Designing a nanobody against PRTRC system protein C

Target, PRTRC system protein C from Chloroflexota: MTDQTPNRVFKIGSVRIVEDASLAGKTPQEVQKLLAPLYPQIENATIREHTDEASGVTEITYHAAPGRKG

Starting nanobody (each chain is numbered sequentially): QVQLQESGGGLVQAGGSLRLSCAASGNISNILIMGWYRQAPGKEREFVAGISFLGMLIYADSVKGRFTISRDNAKNTVYLQMNSLKPEDTAVYYCAVFARPSPGGSSVTIYWGQGTQVTVSS

Folding the sequences together gives this model.
């Protein structure tokens, strides 16, 4: 669908990246590939999708794989 | 509102060099990440180089050893020195700035430049 009114939000830990036109229409996996170089914790992250009932906003959450970089 | 001004693109022979600049201006409260992406015709936009929040320099494998990213925090400007250019580097190069539009907010917005053409002829 080409619905550009409700922007998605991409969550990486406490960071919330608000969808802009450059991300519109991309799958969560395509966005992950675009952002992973700058947010390496999401390179192999589990992806969850949830639409908040109150706001109608779809949130794409990237849950980092176990393990930490020092 | 944030504005990004890219400059430094152009036409160059293979093996040559160019230096791109991207100056961020406007209502910027907190810049977290500055970097460069590029897009060739018919291809997806891809990461080239960036400077993380903690100052770590990050490069795509295809440009390591040839490109150097740096920034001037006083001017909110990021630079990309591109050496040993190849025809494969031909693309529109986009500055990307990840910033919070409000102090103390949790949301990050990606601000993109309009793009600058780099053409590497063989």
């Amino acid at each position: 669908m080409t619905d550009q009114t409700p922007n998605r939000v991409f969550k990486i830990g406490s960071v919330r990246i608000v969808e802009d036109a450059s991300l519109a229409g991309k799958t969560p996996q395509e966005v992950q590939k675009l952002l992973a170089p700058l947010y390496p914790q999401i390179e192999n992250a589990t992806i969850r999708e949830h639409t908040d009932e109150a706001s109608g906003v779809t949130e794409i959450t990237y849950h980092a794989a176990p393990g930490r970089k020092g | 509102q944030v504005q990004l001004q890219e400059s430094g693109g152009g036409l160059v022979q293979a093996g040559g060099s160019l230096r791109l600049s991207c100056a961020a201006s406007g209502n910027i409260s907190n810049i977290l990440i500055m970097g460069w992406y590029r897009q060739a015709p018919g291809k997806e936009r891809e990461f080239v180089a960036g400077i993380s929040f903690l100052g770590m320099l990050i490069y795509a494998d295809s440009v390591k050893g040839r490109f150097t990213i740096s920034r001037d925090n006083a001017k909110n400007t990021v630079y990309l020195q591109m050496n040993s250019l190849k025809p494969e580097d031909t693309a529109v190069y986009y500055c990307a700035v990840f910033a919070r539009p409000s102090p103390g907010g949790s949301s990050v917005t990606i601000y993109w430049g309009q793009g600058t053409q780099v053409t590497v002829s063989s």

All structures and binding effects described here are computed predictions, not measurements.

1. Problem: What does Gly50Arg/Ser107Thr do to the starting nanobody? Solution: The predicted effect is strongly negative. Originally, Gly50 in CDR2 just grazes target Leu38, and Ser107 in CDR3 grazes target Arg16 and Val18. The candidate cannot be placed reliably on the target. Arginine may be too bulky for the space beside Leu38, but neither change is tested alone.

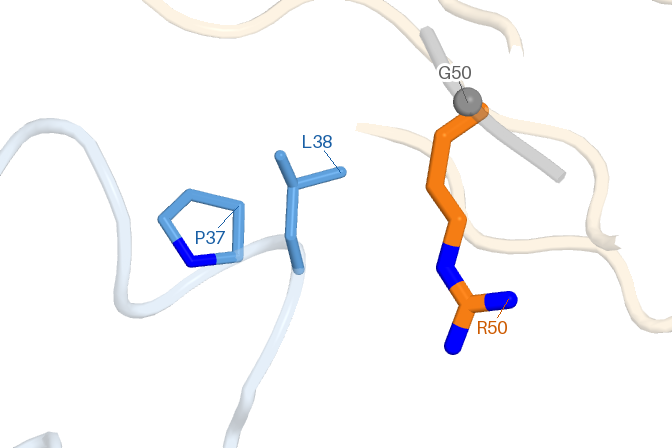
Gly50Arg is shown with the old residue in gray, the new one in orange, and target Pro37 and Leu38 in blue. Here and below, any dashes link polar atoms that lie close in one sampled model; the description keeps to bonds found in a majority of the models.

2. Problem: How does the starting design respond to Gly50Tyr/Phe98Met? Solution: The predicted effect is large and negative. Phe98 in CDR3 originally lies against target Ile17, Leu35, Leu38 and Tyr39, whereas the candidate has no dependable bound structure. Losing the ring from this hydrophobic patch, crowding at binder position 50, or both could be responsible.

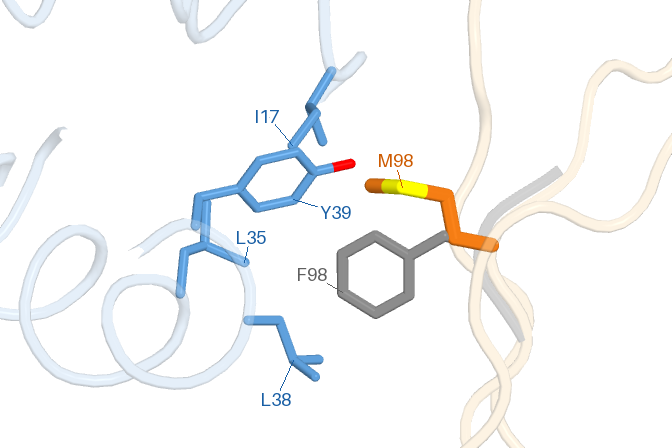
Phe98Met is overlaid on the earlier design's pose, with target Ile17, Leu35, Leu38 and Tyr39.

3. Problem: What follows from Ile33Asp/Ser106Tyr/Ile110Ala? Solution: A strongly negative effect is predicted, so the starting design remains the running best. There, Ile33 in CDR1 meets target Leu38 and Tyr39. In CDR3, Ile110 meets target Ile17, and Ser106 skims target Ser14, Val15 and Arg16. The new contacts are uncertain, but replacing both isoleucines plausibly strips away hydrophobic packing.

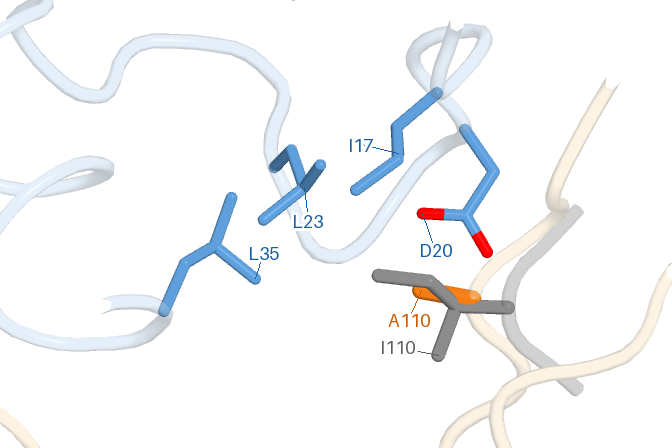
Ile110Ala appears with target Ile17, Asp20, Leu23 and Leu35.

4. Problem: How does Ile58Arg/Ser106Pro/Ser107Tyr fare? Solution: The predicted effect is positive, making this the running best. In CDR2, Ile58 touched target Leu38, while Arg58 lies against target Pro37 and hydrogen-bonds to its backbone. Where the serines made only glancing contact, Pro106 forms a backbone hydrogen bond with target Arg16, and Tyr107 covers target Arg16 and Val18. Any of these could contribute.

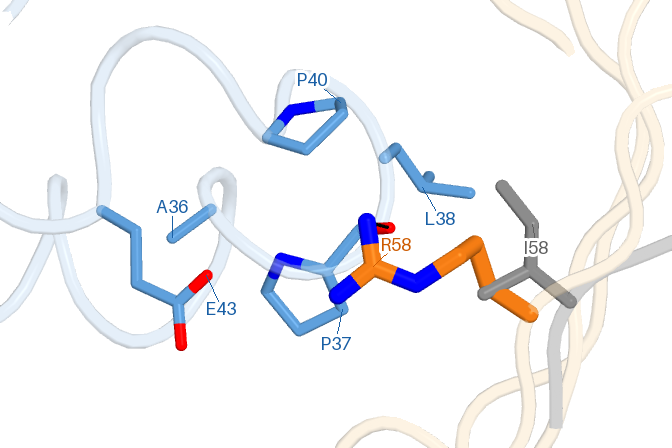
Ile58Arg is shown with target Ala36, Pro37, Leu38, Pro40 and Glu43.

5. Problem: What does Tyr107Asp do to the running best? Solution: The predicted effect is neutral, and Tyr107 stays. Aspartate keeps the contact with target Val18 and replaces the ring's packing against target Arg16 with a salt bridge. The two ways of engaging arginine appear roughly equivalent.

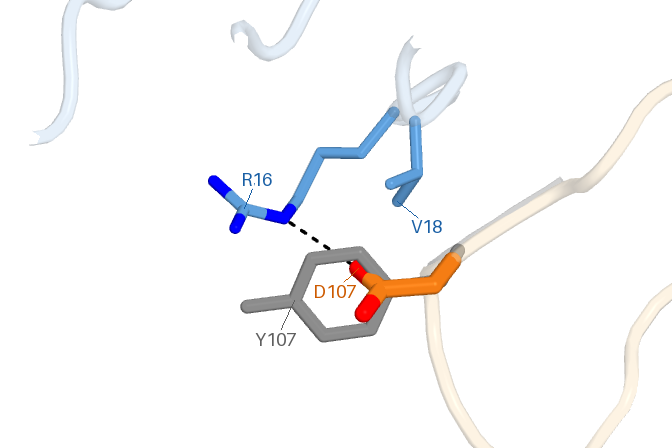
Tyr107Asp appears beside target Arg16 and Val18.

6. Problem: What comes of Leu32Tyr/Ile33Gln in CDR1? Solution: Its predicted effect is negative. Binder position 32 has no lasting target contact either way. Gln33 retains the packing against target Leu38 and Tyr39 and adds a hydrogen bond to the Leu38 backbone, but Pro106 loses its bond to target Arg16. The new bond may not repay the cost of putting a polar group on a hydrophobic surface.

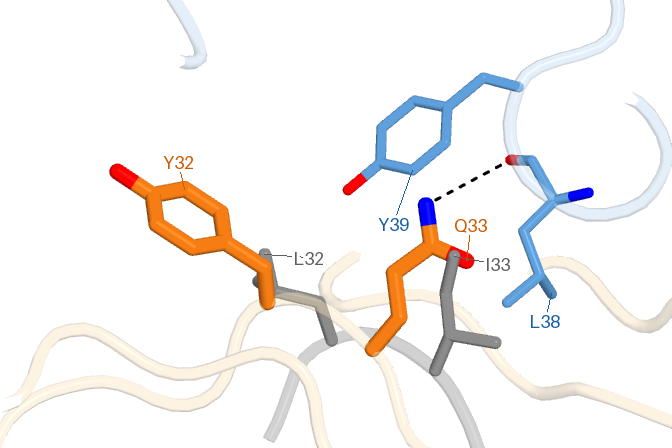
Leu32Tyr/Ile33Gln is shown with target Leu38 and Tyr39.

7. Problem: What is the effect of Thr109Glu in CDR3? Solution: It is predicted to be positive, and the change is carried forward. Thr109 had no steady partner, whereas Glu109 rests against target Val18, and Tyr107 now also reaches target Val9. No salt bridge appears, so glutamate's longer reach may matter more than its charge.

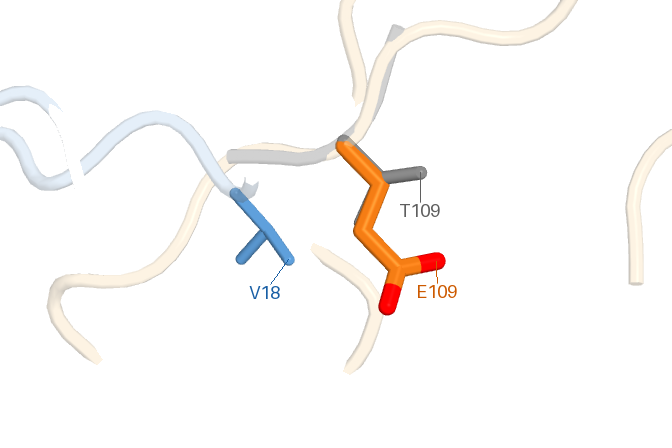
Thr109Glu appears beside target Val18.

8. Problem: How does Arg58Thr/Phe98Met/Val108Phe compare with the running best? Solution: The predicted effect is strongly negative, with no trustworthy placement on the target. Previously, Arg58 bonded to the backbone of target Pro37, and Phe98 occupied the hydrophobic patch. Val108 packed against target Val15 and Ile17 while its backbone paired with target Arg16 and Val18. A bulky ring might disrupt that strand pairing, though Phe98Met, shared with candidate 2, is also suspect.

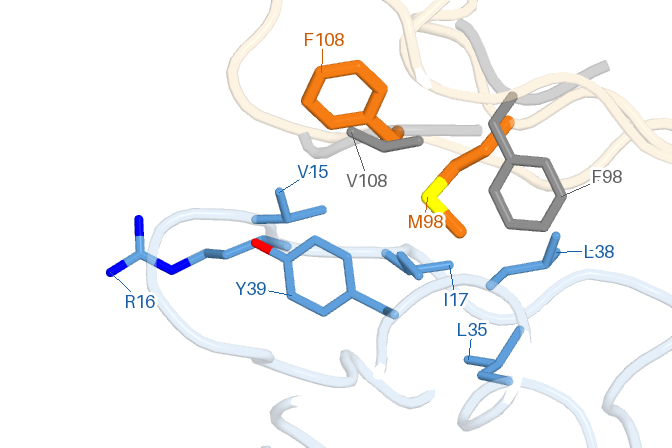
Phe98Met/Val108Phe is shown with target Val15, Arg16, Ile17, Leu35, Leu38 and Tyr39.

9. Problem: What happens with Tyr107Pro/Ile110Glu? Solution: A large negative effect is predicted. Tyr107 lay across target Val9, Arg16 and Val18, and Ile110 against target Ile17, but the candidate's contacts cannot be assigned with confidence. Proline may distort the paired strand, and glutamate would bring a charge to a nonpolar contact.

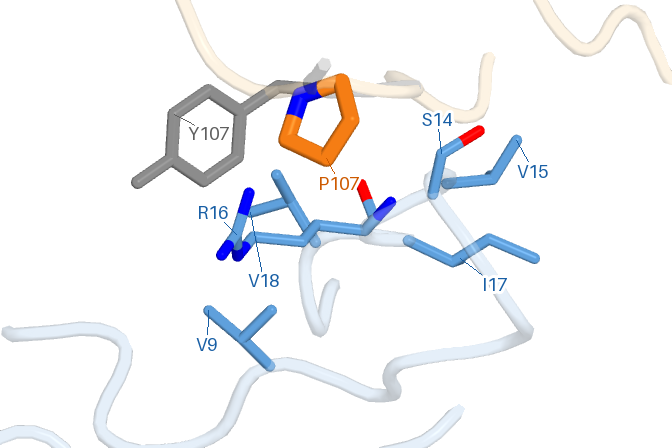
Tyr107Pro is overlaid on the earlier design's pose, with target Val9, Ser14, Val15, Arg16, Ile17 and Val18.

10. Problem: What does Ile28Thr in CDR1 do? Solution: Essentially no effect is predicted, and the running best keeps Ile28. Neither side chain holds a contact with the target, which probably explains the indifference.

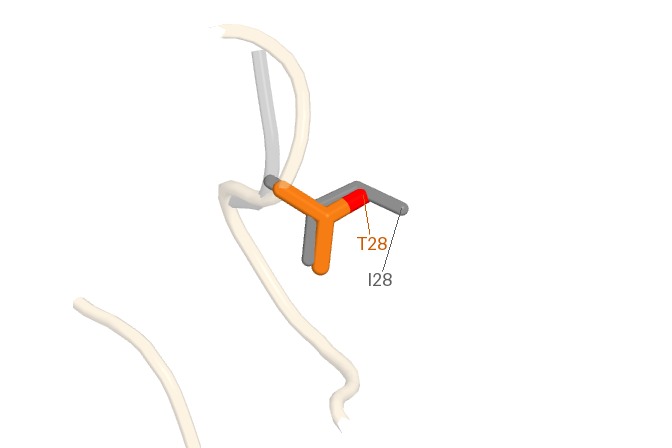
Ile28Thr is shown with no target residue close enough to draw.

11. Problem: How does Ser52Tyr/Phe53Ser in CDR2 fare? Solution: With a positive predicted effect, it becomes the running best. Ser52 made no stable contact, but Tyr52 packs against target Leu38 and hydrogen-bonds to its backbone. The binder's framework Arg45 also picks up target Leu34. Position 53 has no steady partner before or after, so tyrosine is the likelier contributor, although the changes are not tested separately.

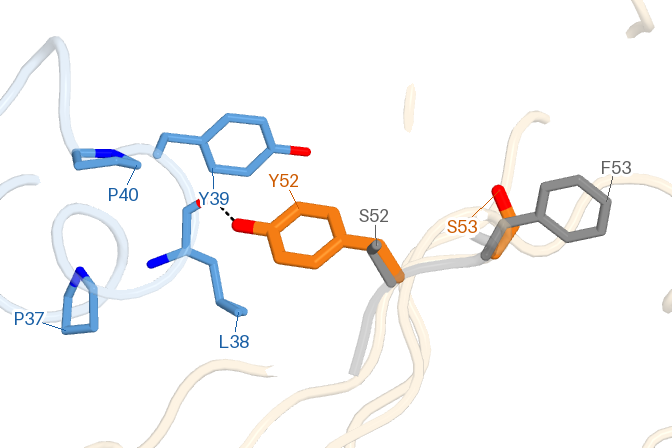
Ser52Tyr/Phe53Ser appears with target Pro37, Leu38, Tyr39 and Pro40.

12. Problem: What results from Ile33Val? Solution: The predicted effect is negative. Isoleucine spans target Leu38 and Tyr39, while valine, one carbon smaller, reaches only Leu38. Arg58 gains contact with target Pro40, and Phe98 with target Ile17, but these apparently do not compensate. Alongside the glutamine result, this suggests that position 33 needs both reach and hydrophobicity.

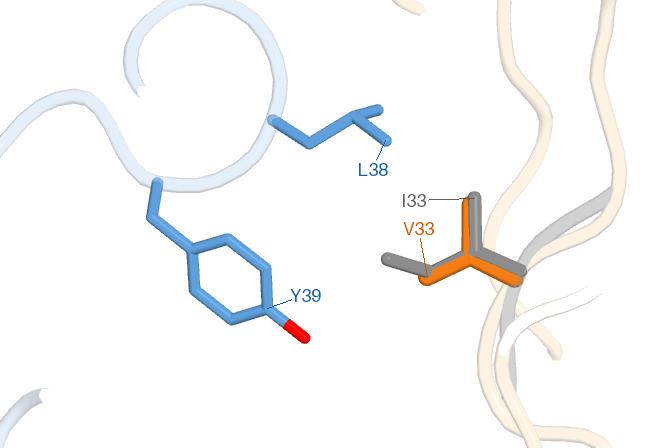
Ile33Val is shown with target Leu38 and Tyr39.

13. Problem: What is the effect of Arg58Lys/Pro106Tyr? Solution: It is predicted to be negative. By now Arg58 only brushes target Pro37 and Pro40, as does lysine. Tyr106 loses proline's backbone bond to target Arg16 and scarcely meets that residue. Val108 also loses its packing against target Val15, and Glu109 against target Val18, suggesting that CDR3 sits less snugly along the strand.

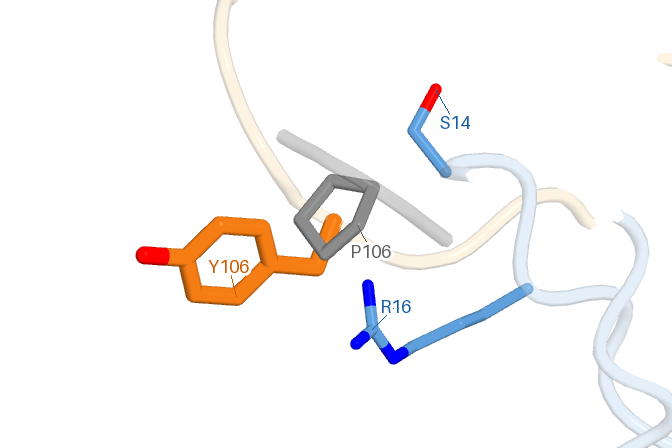
Pro106Tyr appears with target Ser14 and Arg16.

14. Problem: What comes of Tyr52Leu/Val108Ile? Solution: The pair has a negative predicted effect. Leu52 still touches target Leu38 but, lacking a hydroxyl, loses the hydrogen bond to its backbone. Ile108 preserves valine's packing against target Val15 and Ile17 and its backbone pairing. The missing bond is a plausible cause, though extra bulk at 108 may also cost something.

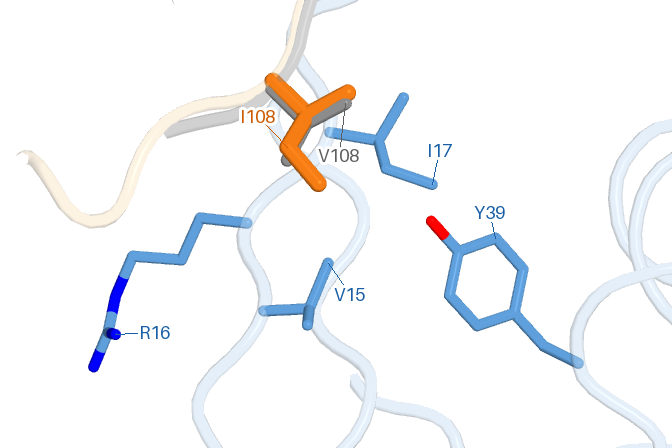
Val108Ile is shown with target Val15, Arg16, Ile17 and Tyr39.

15. Problem: How does Pro106Gln/Tyr107Arg/Ile110Leu fare? Solution: The predicted effect is strongly negative. Gln106 keeps the backbone bond to target Arg16 and adds contact with target Ser14. Arg107 holds target Val18 but loses Val9 and Arg16. Leu110 leaves target Ile17, which Phe98 picks up, and merely brushes target Asp20. Lost packing and a positive charge near Arg16 could both contribute.

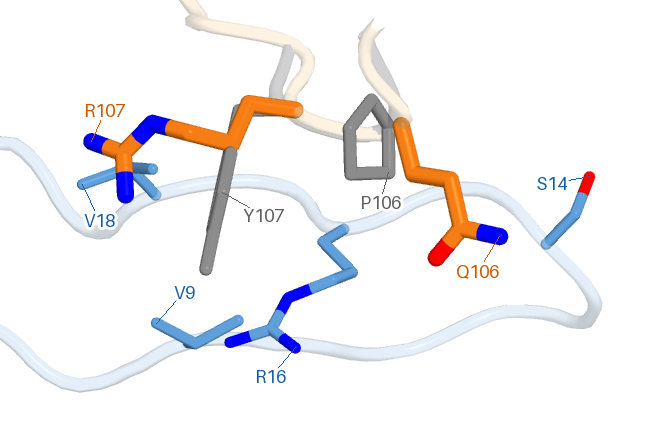
Pro106Gln/Tyr107Arg appears with target Val9, Ser14, Arg16 and Val18.

16. Problem: What happens with Tyr107Lys/Val108Ile? Solution: A negative effect is predicted. Ile108 again keeps valine's contacts, while Lys107 gives up target Val9 and Arg16 and retains Val18. Elsewhere, Arg45 loses target Leu34 and Glu109 loses target Val18. Since aspartate is tolerated at 107, lysine may suffer from failing to engage the like-charged Arg16, but isoleucine could share the blame.

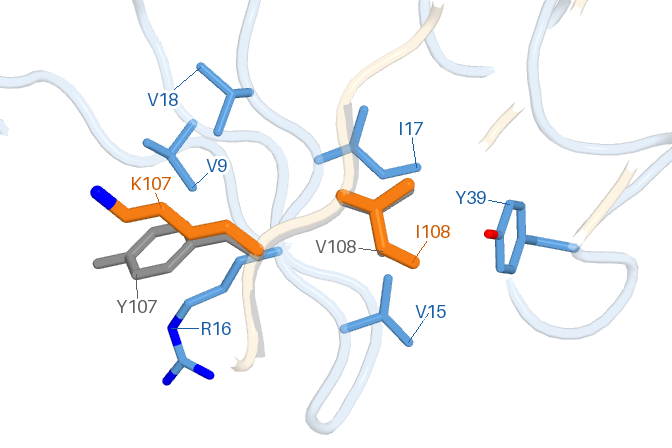
Tyr107Lys/Val108Ile is shown with target Val9, Val15, Arg16, Ile17, Val18 and Tyr39.

17. Problem: What does Arg58Lys/Phe98Leu/Pro106Ile do? Solution: Its predicted effect is large and negative. Lys58 remains as marginal as arginine, and Ile106 keeps the backbone bond to target Arg16 while adding packing there. Leu98 retains target Leu38 and Tyr39 but loses Leu35. Glu109 also loses target Val18, and framework Trp112 loses its hydrogen bond to target Asp20. Every replacement of Phe98 accompanies a large predicted loss, suggesting that its ring matters, though it is never changed alone.

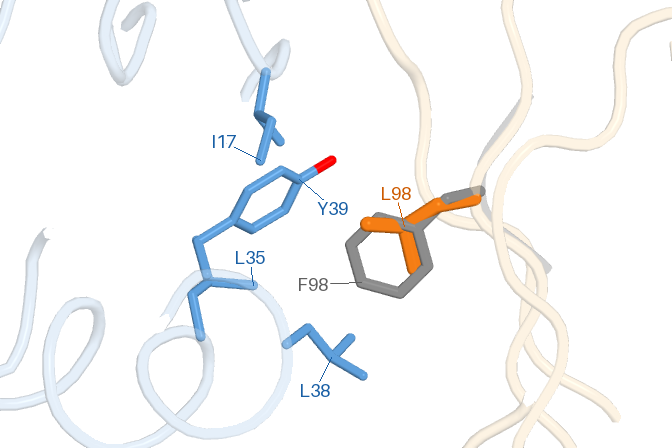
Phe98Leu appears with target Ile17, Leu35, Leu38 and Tyr39.

The best design overall is candidate 11: QVQLQESGGGLVQAGGSLRLSCAASGNISNILIMGWYRQAPGKEREFVAGIYSLGMLRYADSVKGRFTISRDNAKNTVYLQMNSLKPEDTAVYYCAVFARPSPGGPYVEIYWGQGTQVTVSS

It carries Ser52Tyr/Phe53Ser/Ile58Arg/Ser106Pro/Ser107Tyr/Thr109Glu. Relative to the start, the predicted effect is strongly positive, and the interface is modelled with moderate confidence.

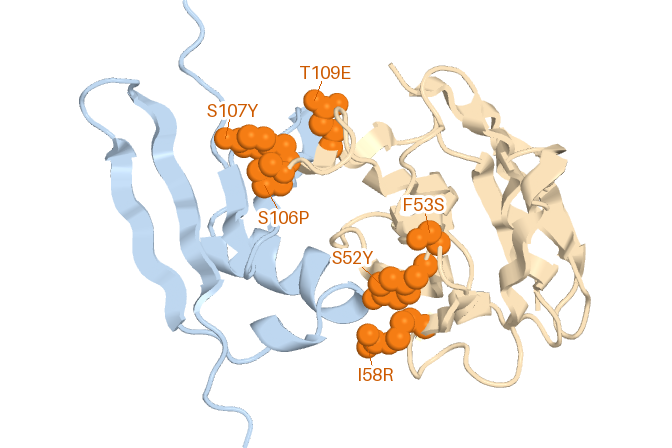
The final complex shows the target in pale blue and the binder in pale orange, with side chains that differ from the start as orange spheres.

The predictions favor a binder that covers the target's hydrophobic patch around Leu38 with Ile33, an aromatic Phe98, and a Tyr52 that both packs and hydrogen-bonds. The framework adds contacts that no candidate tests: Tyr37, Arg45 and Phe47 lie along the target helix bearing Leu34 and Leu38, and Trp112 bonds to target Asp20 and Ser22.

Along the target strand from Val15 to Val18, they favor backbone pairing through binder Pro106 and a compact Val108, with tyrosine or aspartate at 107 to engage target Arg16, Glu109 to reach target Val18, and Ile110 against target Ile17. They disfavor shortening Ile33. On the less direct evidence of combined changes, they also disfavor bulk at binder positions 50 and 108, polar residues at 33, a positive charge or proline at 107, and replacing Phe98 or Ile110.